The target is stage V sporulation protein S from Chloroflexota bacteria, and the binder is a 70-residue helical miniprotein.

Target sequence: MFQDDHEQLNTNRPNAQLDAGCADLKPMRVAAQSTPRKVAGAIAGMVRDSGCAELHAVGADSVNQTAKAVALAKHFLADDNIRVVTDIDFLTVQINGSERNAMRFSVRRVLN

Starting binder: SDEEKRGGLRSPLKKGNKKAVKALLIVALEDGGREEAREILEEMIEIIEENPNLPITVEDVRRIYEEVLQ

Folding the sequences together gives this model.
Amino acid sequence: MFQDDHEQLNTNRPNAQLDAGCADLKPMRVAAQSTPRKVAGAIAGMVRDSGCAELHAVGADSVNQTAKAVALAKHFLADDNIRVVTDIDFLTVQINGSERNAMRFSVRRVLN
Amino acid sequence: SDEEKRGGLRSPLKKGNKKAVKALLIVALEDGGREEAREILEEMIEIIEENPNLPITVEDVRRIYEEVLQ
């Protein structure tokens, strides 16, 4: 499954007003032991280069690290006058041949 | 290594971004406790001392650190 259209359906948010797609980007998988500030640097880089960043987190500790990283990236990007919004949803990922439920974070640049 | 520890620290310091400095210390404290927060502070101080023309001072980052610990 290369596109998560059915997992991205969310009709009640400002993201519908913005035009920064993440669909073609390779997602970054965040682990429980990931360092939030390093992940935040990667998020900021992807947003600068492509307008968005896609992250997947499996399990509560990975979700926590991802949320911390997204918050840090927001502060890093503010120096470039780049504002972001974050959409959070569920998806199913394949890990070692097994399906796992995961959280998807889509960090998108918003137009000023 | 020093480069690995410094990932994500240089740009906020070069820009004088005190909100990002505070966010970094908050996350360090939440992620690795007082020990990690102190290590991040010391790394920030080293970066500032190596680059004396930055728009943020050692006193700035120490003050922010004390705010975070409160």

The site is a helical surface of the target. It includes basic residues (R37, K38, R48, K68), acidic ones (D79, D80), the polar Q65 and H75, and the nonpolar P36, L72 and F76. Every structure and outcome here is computed, and none has been tested by experiment. Each design adds edits to the parent, the best binder up to that point.

## Design 1: V27W/D31R/I40E

First comes V27W/D31R/I40E. The predicted call: much weaker binding. In the parent, binder V27 nestles among the target's P36, K68 and L72, while binder D31 forms a salt bridge with that same K68 and a hydrogen bond to the target's Q65. Binder I40 only grazes the target's R37. The variant cannot be placed reliably. Tryptophan may be too bulky, and arginine puts a positive charge by a lysine, but the effects can't be separated.

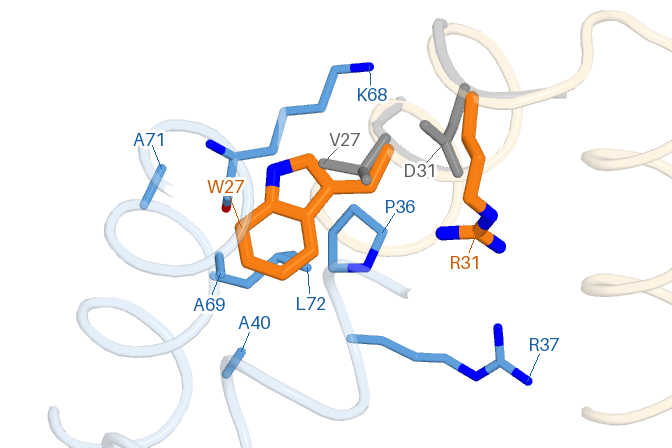
V27W and D31R laid onto the parent's pose near target P36, K68 and L72, with old side chains gray, new ones orange and target residues blue. Only one of the repeated predictions is pictured each time, with dashes for its possible hydrogen bonds; only those that persist from model to model count as bonds in the text.

## Design 2: L24A

Judged against the parent, the L24A variant's predicted hold on the target is looser. Binder L24 on helix 2 reaches the target's R37, L72 and F76, whereas alanine just brushes L72. Binder V27 also loses touch with L72, and a new contact between binder I40 and target R37 doesn't make up the difference. Leucine's nonpolar bulk seems to fill this patch.

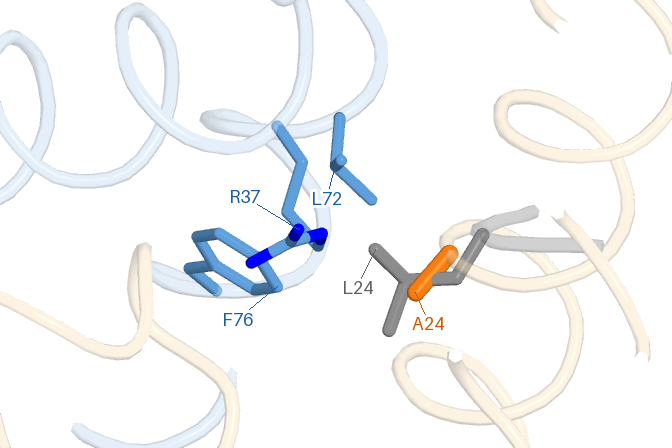
L24A with target R37, L72 and F76.

## Design 3: P12K

Predicted affinity for the P12K variant goes down. Like the proline, the new lysine on helix 1 rests against the target's F76, but it also brings a positive charge near the target's R48. Binder G7 loses its backbone hydrogen bond to target R37. Repulsion, or a change in backbone shape without proline, could be responsible.

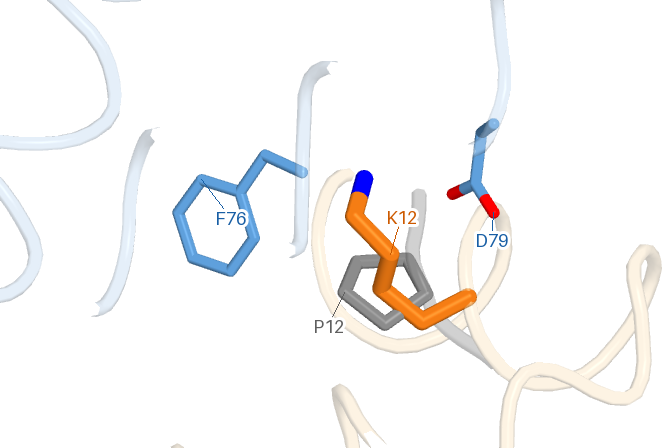
P12K with target F76 and D79.

## Design 4: K5R

With K5R, the binder is expected to bind about as well as before. Binder position 5 hydrogen-bonds to the target's R37 through the backbone in both versions, so trading one long, basic side chain for another plausibly matters little. The parent stays.

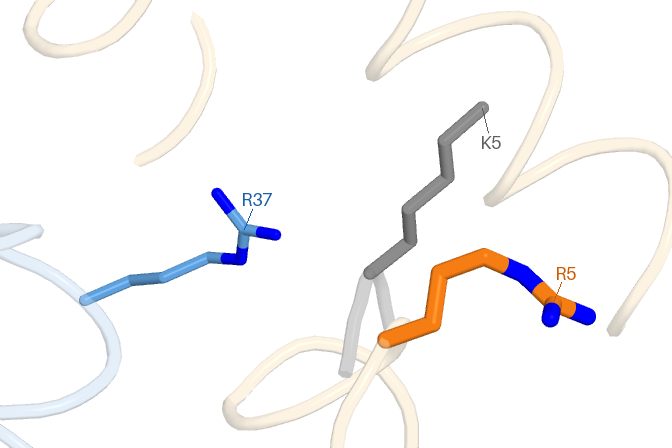
K5R beside target R37.

## Design 5: K15R/A23V/L24R

Next is K15R/A23V/L24R, and the prediction is a large loss of binding. In the parent, binder K15 lies against the target's D79, and binder A23 against the target's H75. The variant has no dependable placement. L24R is a natural suspect, putting a charge into a greasy patch beside the target's own R37, though the other edits may contribute.

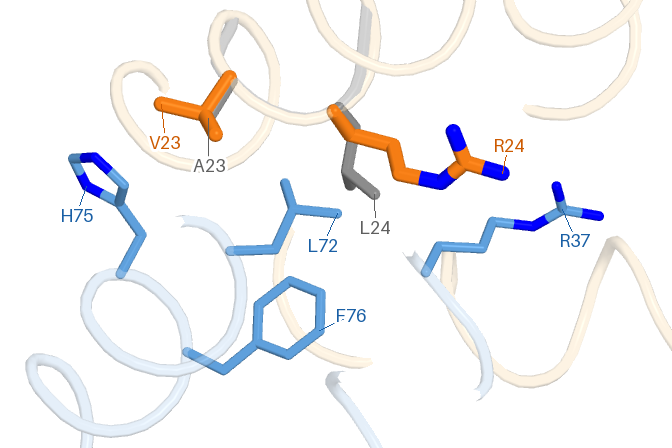
L24R and A23V laid onto the parent's pose, with target R37, L72, H75 and F76.

## Design 6: E4Y/K19Q/D31K

Set against the parent, E4Y/K19Q/D31K has a far looser modelled grip. Binder E4 only skims the target's R37 and K38, and binder K19 hardly meets the target's H75. D31K, however, reverses the charge facing the target's K68. That may be why no convincing complex emerges, although the edit is not tested alone.

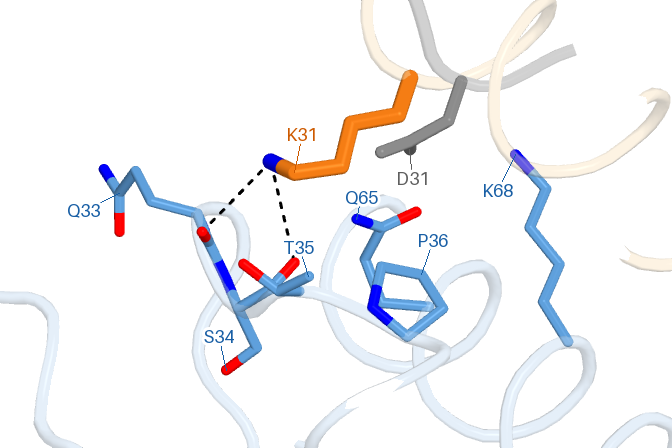
D31K with target P36, Q65 and K68.

## Design 7: L9V/L24A/E36T

Predicted affinity for L9V/L24A/E36T falls sharply. The parent's L9 and L24 both lean on the target's R37, which binder E36 only grazes. With both leucines shortened, the binder's position becomes uncertain. L24A alone is less damaging, so the other edits probably add to the loss.

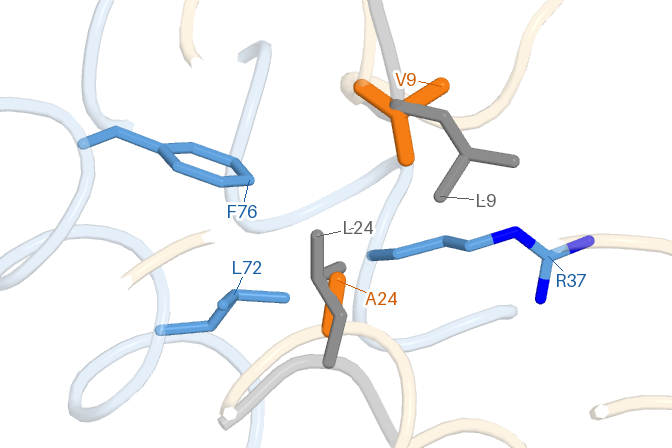
L24A and L9V with target R37, L72 and F76.

## Design 8: D31V

As for D31V, the binder ends up with much worse predicted binding. The aspartate touches the target's P36, hydrogen-bonds to its Q65 and pairs with its K68. Valine can make neither polar interaction, and this edit alone leaves the complex without a trustworthy arrangement. Together with the arginine and lysine variants, it suggests that an acid belongs here.

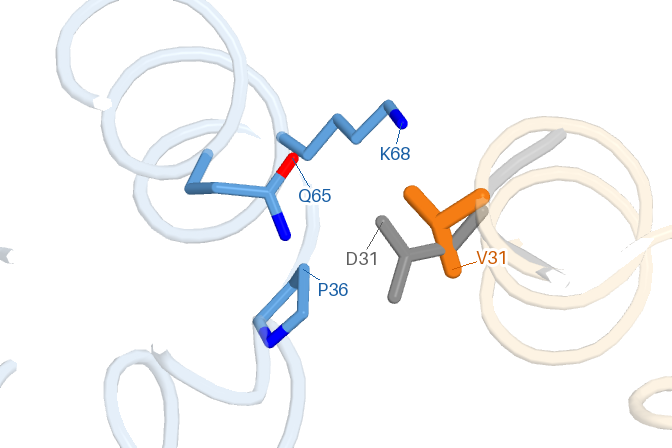
D31V laid onto the parent's pose, with target P36, Q65 and K68.

## Design 9: E4D/A20W/E36W

For E4D/A20W/E36W, the computed verdict is much weaker binding. All three binder positions make only glancing contact in the parent: E4 and E36 near the target's R37, and A20 near its H75 and F76. The variant finds no clear way to sit. Light contact need not mean spare room, and either tryptophan might crowd the interface.

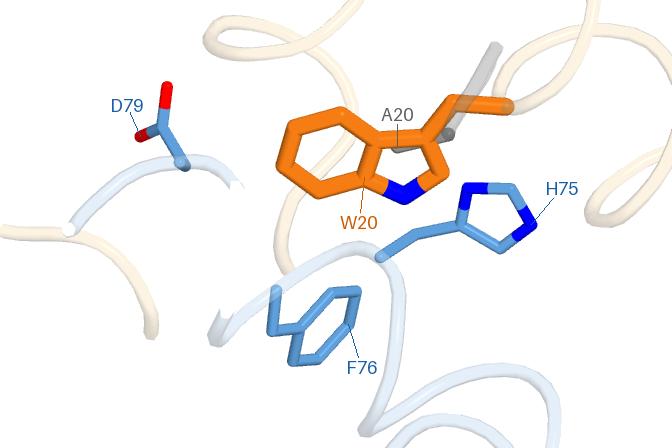
A20W with target H75, F76 and D79.

## Design 10: K5R/K15Y/V27A

Compared with the parent, K5R/K15Y/V27A is predicted to hold on far more loosely. Binder R5 keeps the backbone bond to target R37, and binder Y15 still lies against target D79, though without lysine's favorable charge. Binder A27 retains the target's L72 but no longer reaches P36 or K68. Since K5R alone is neutral, the lost packing at 27, the lost charge at 15, or both are likelier causes.

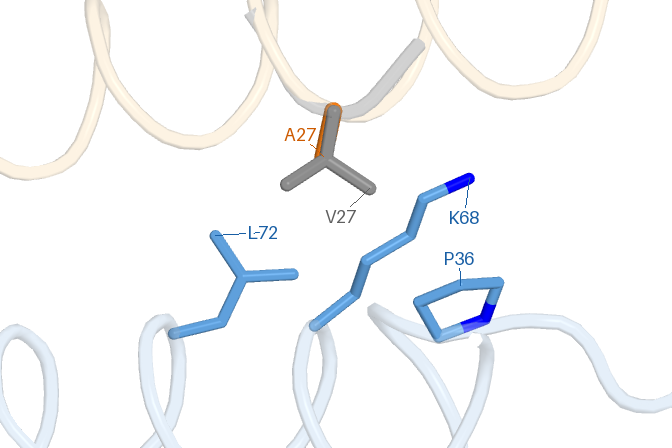
V27A with target P36, K68 and L72.

## Design 11: K5G/S11R/E30M

Predicted affinity for K5G/S11R/E30M goes up, and this becomes the parent. Binder S11 has no lasting contact, but arginine reaches a salt bridge with the target's D80 and lies along its R48, despite the like charge. Binder M30 settles against the target's K68, which glutamate only brushed, probably using the lysine's hydrocarbon stem.

The new contacts seem to outweigh the losses: binder position 5 gives up its bond to target R37, and binder D31 lets go of target P36 and Q65 while keeping its salt bridge. No single edit can claim the gain.

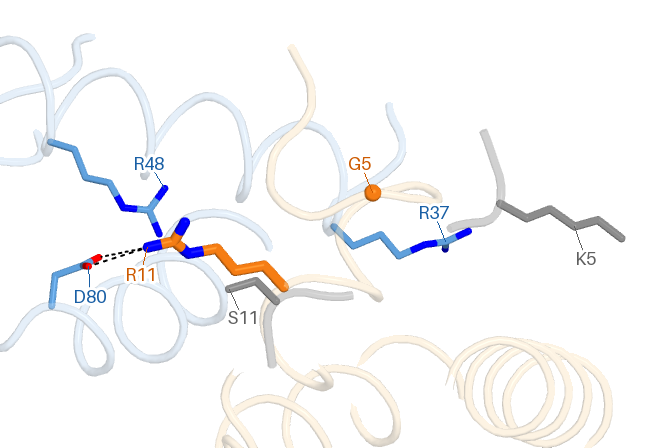
S11R and K5G with target R37, R48 and D80.

## Design 12: G8Q

With G8Q, the binder is expected to bind better, and the edit is carried forward. Glycine scarcely meets the target's R37 and F76, while glutamine lies against R37, and binder E4 now contacts target K38. In exchange, binder G7 loses its bond to target R37, binder R11 its packing with target R48, and binder P12 its contact with target F76. Glutamine may help by filling a gap, and it also favors a helix more than glycine does.

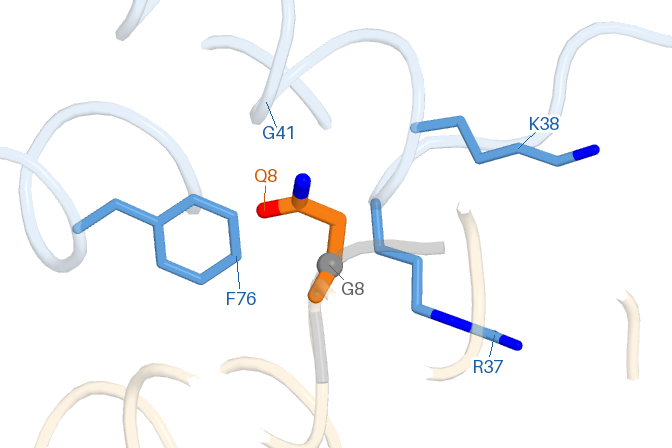
G8Q with target R37, K38, G41 and F76.

## Design 13: E4Q/L9M/M30Y

Now E4Q/L9M/M30Y, where the predicted call is a steep drop in binding. Binder Q4 leaves the target's K38, binder M9 leaves its R37, and binder Y30 only skims its K68. Binder D31 regains target P36 and Q65, but that apparently cannot offset weaker contact at every edited position.

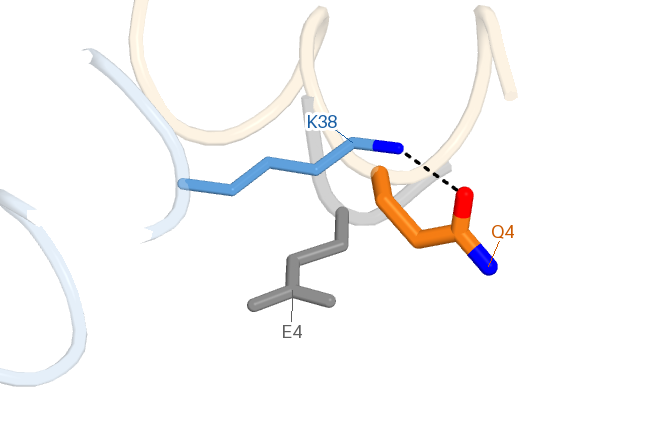
E4Q beside target K38.

## Design 14: E4L/L9Q/K15W

Next to the parent, E4L/L9Q/K15W has a much looser predicted hold. The edits remove the binder's acid near target K38, its leucine against target R37, and its positive charge beside target D79. The model can no longer settle on a placement, so which change matters most is unclear.

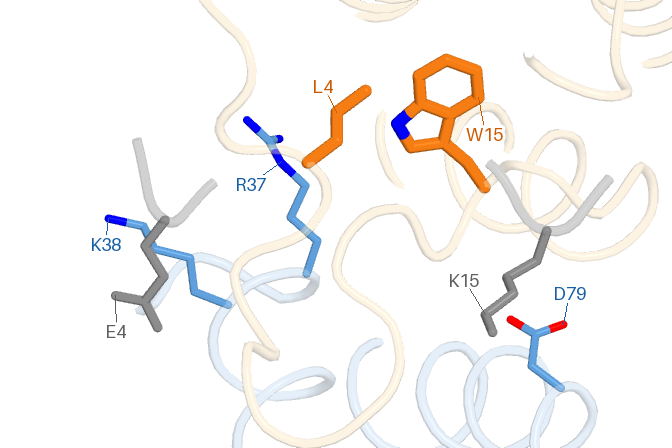
E4L and K15W laid onto the parent's pose, with target R37, K38 and D79.

## Design 15: L24A

Predicted affinity for L24A, made this time on the current parent, goes down. Alanine again gives up the target's R37 and F76 and keeps only a faint touch on L72, which binder V27 loses too. Binder D31 recovers target P36 and Q65 without rescuing the design. The same result in two backgrounds strengthens the case for leucine.

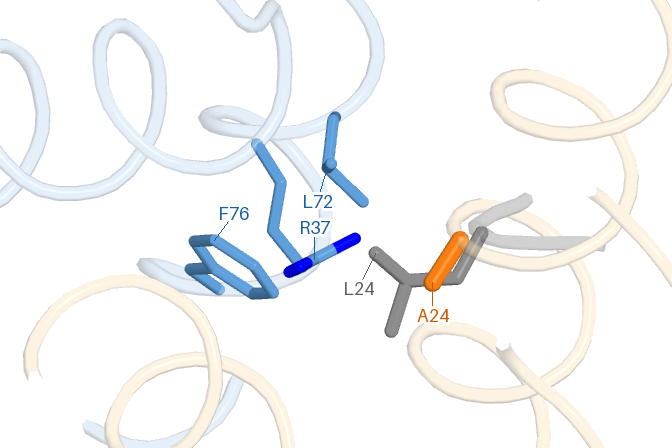
L24A in the current parent, with target R37, L72 and F76.

## Design 16: G7A/I26E/N51E

As for G7A/I26E/N51E, the binder ends up with better predicted binding, making this the new parent. None of these positions keeps up contact with the target, before or after, so the contacts don't explain the gain. Alanine might steady helix 1, or the added acids might suit a site rich in positive charge, but both are guesses.

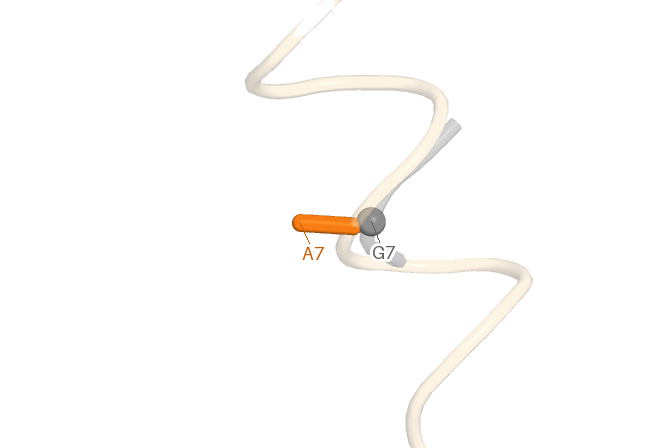
G7A, with no target residue close enough to be drawn.

## Design 17: A20Y

For A20Y, the prediction is much weaker binding. Binder A20 by now sits snugly against the target's H75 and F76. Tyrosine keeps both and adds target L72, and binder R11 picks up F76. However, binder L24 loses F76, and binder E4 loses target K38. The ring seems to displace useful packing, which also fits the earlier variant carrying tryptophan here.

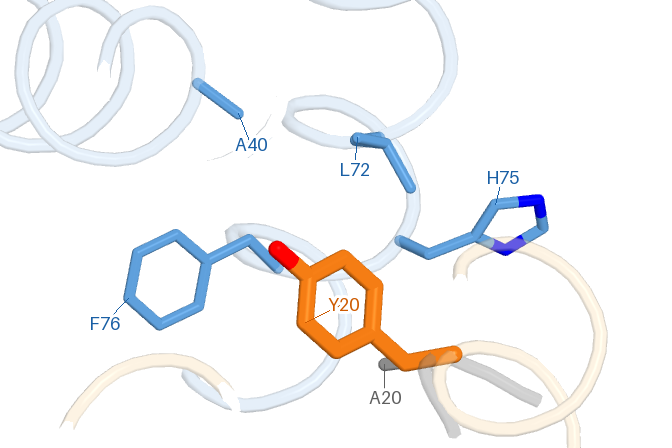
A20Y with target L72, H75 and F76.

## Design 18: E4A/R11G/K15Q

Judged against the parent, the modelled hold of E4A/R11G/K15Q is far looser. Binder A4 still touches target K38 and binder Q15 still touches target D79, but both are now uncharged. Binder G11 makes no lasting contact, so the salt bridge to target D80 disappears, while binder P12 returns to target F76. The missing bridge is the most visible loss, though all three charge removals may count.

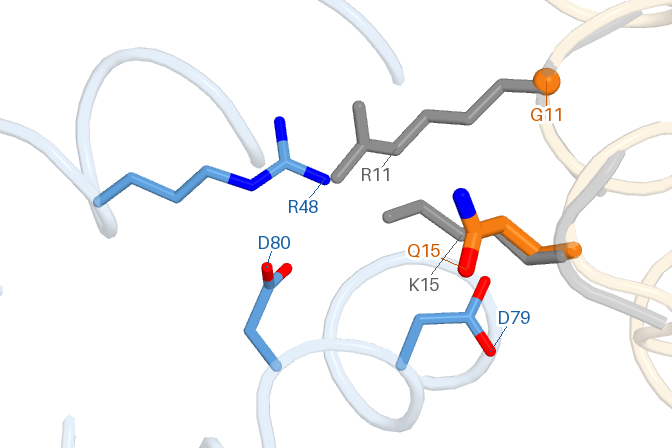
R11G and K15Q with target R48, D79 and D80.

## What this target wants

The best binder is design 16, which carries K5G/G7A/G8Q/S11R/I26E/E30M/N51E. It has a confidently modelled interface and is predicted to bind far better than the start.

Final binder: SDEEGRAQLRRPLKKGNKKAVKALLEVALMDGGREEAREILEEMIEIIEEEPNLPITVEDVRRIYEEVLQ

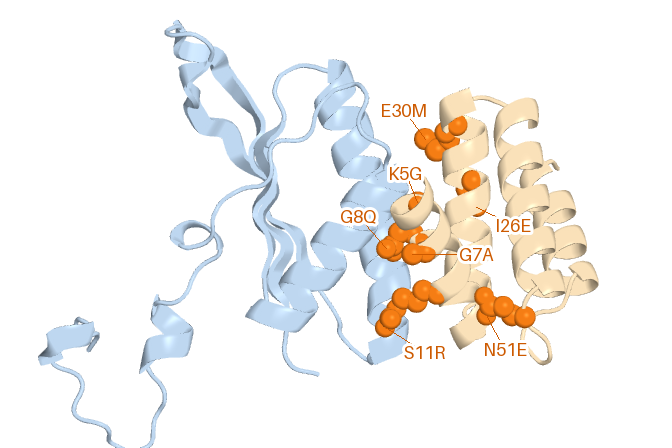
The whole final complex, with the target pale blue, the binder pale orange and side chains that differ from the start as orange spheres.

The predictions favor closely fitted nonpolar side chains on binder helix 2. Keep L24 against the target's R37, L72 and F76, and V27 against its P36, K68 and L72. Binder position 20, facing target H75 and F76, does best small, and the neighboring A23 also stays alanine.

Polar contacts flank that core. On one side, the predictions favor binder D31 paired with target K68, with binder M30 alongside. On the other, they favor binder R11 reaching target D80 and binder K15 beside target D79. Binder N17, never edited, hydrogen-bonds to target D79 and the backbone of H75. On helix 1, binder Q8 and L9 cover target R37, the G5 backbone hydrogen-bonds to it in the final model, and E4 meets target K38. Single edits support Q8, P12, A20, L24 and D31, while the other preferences rest on combined edits or contacts alone.

In the binder, the predictions argue against shrinking L24, removing the acid at 31, placing a large ring at 20 or putting lysine at 12. More tentatively, they disfavor resizing V27, replacing L9 or stripping the charges from positions 11 and 15.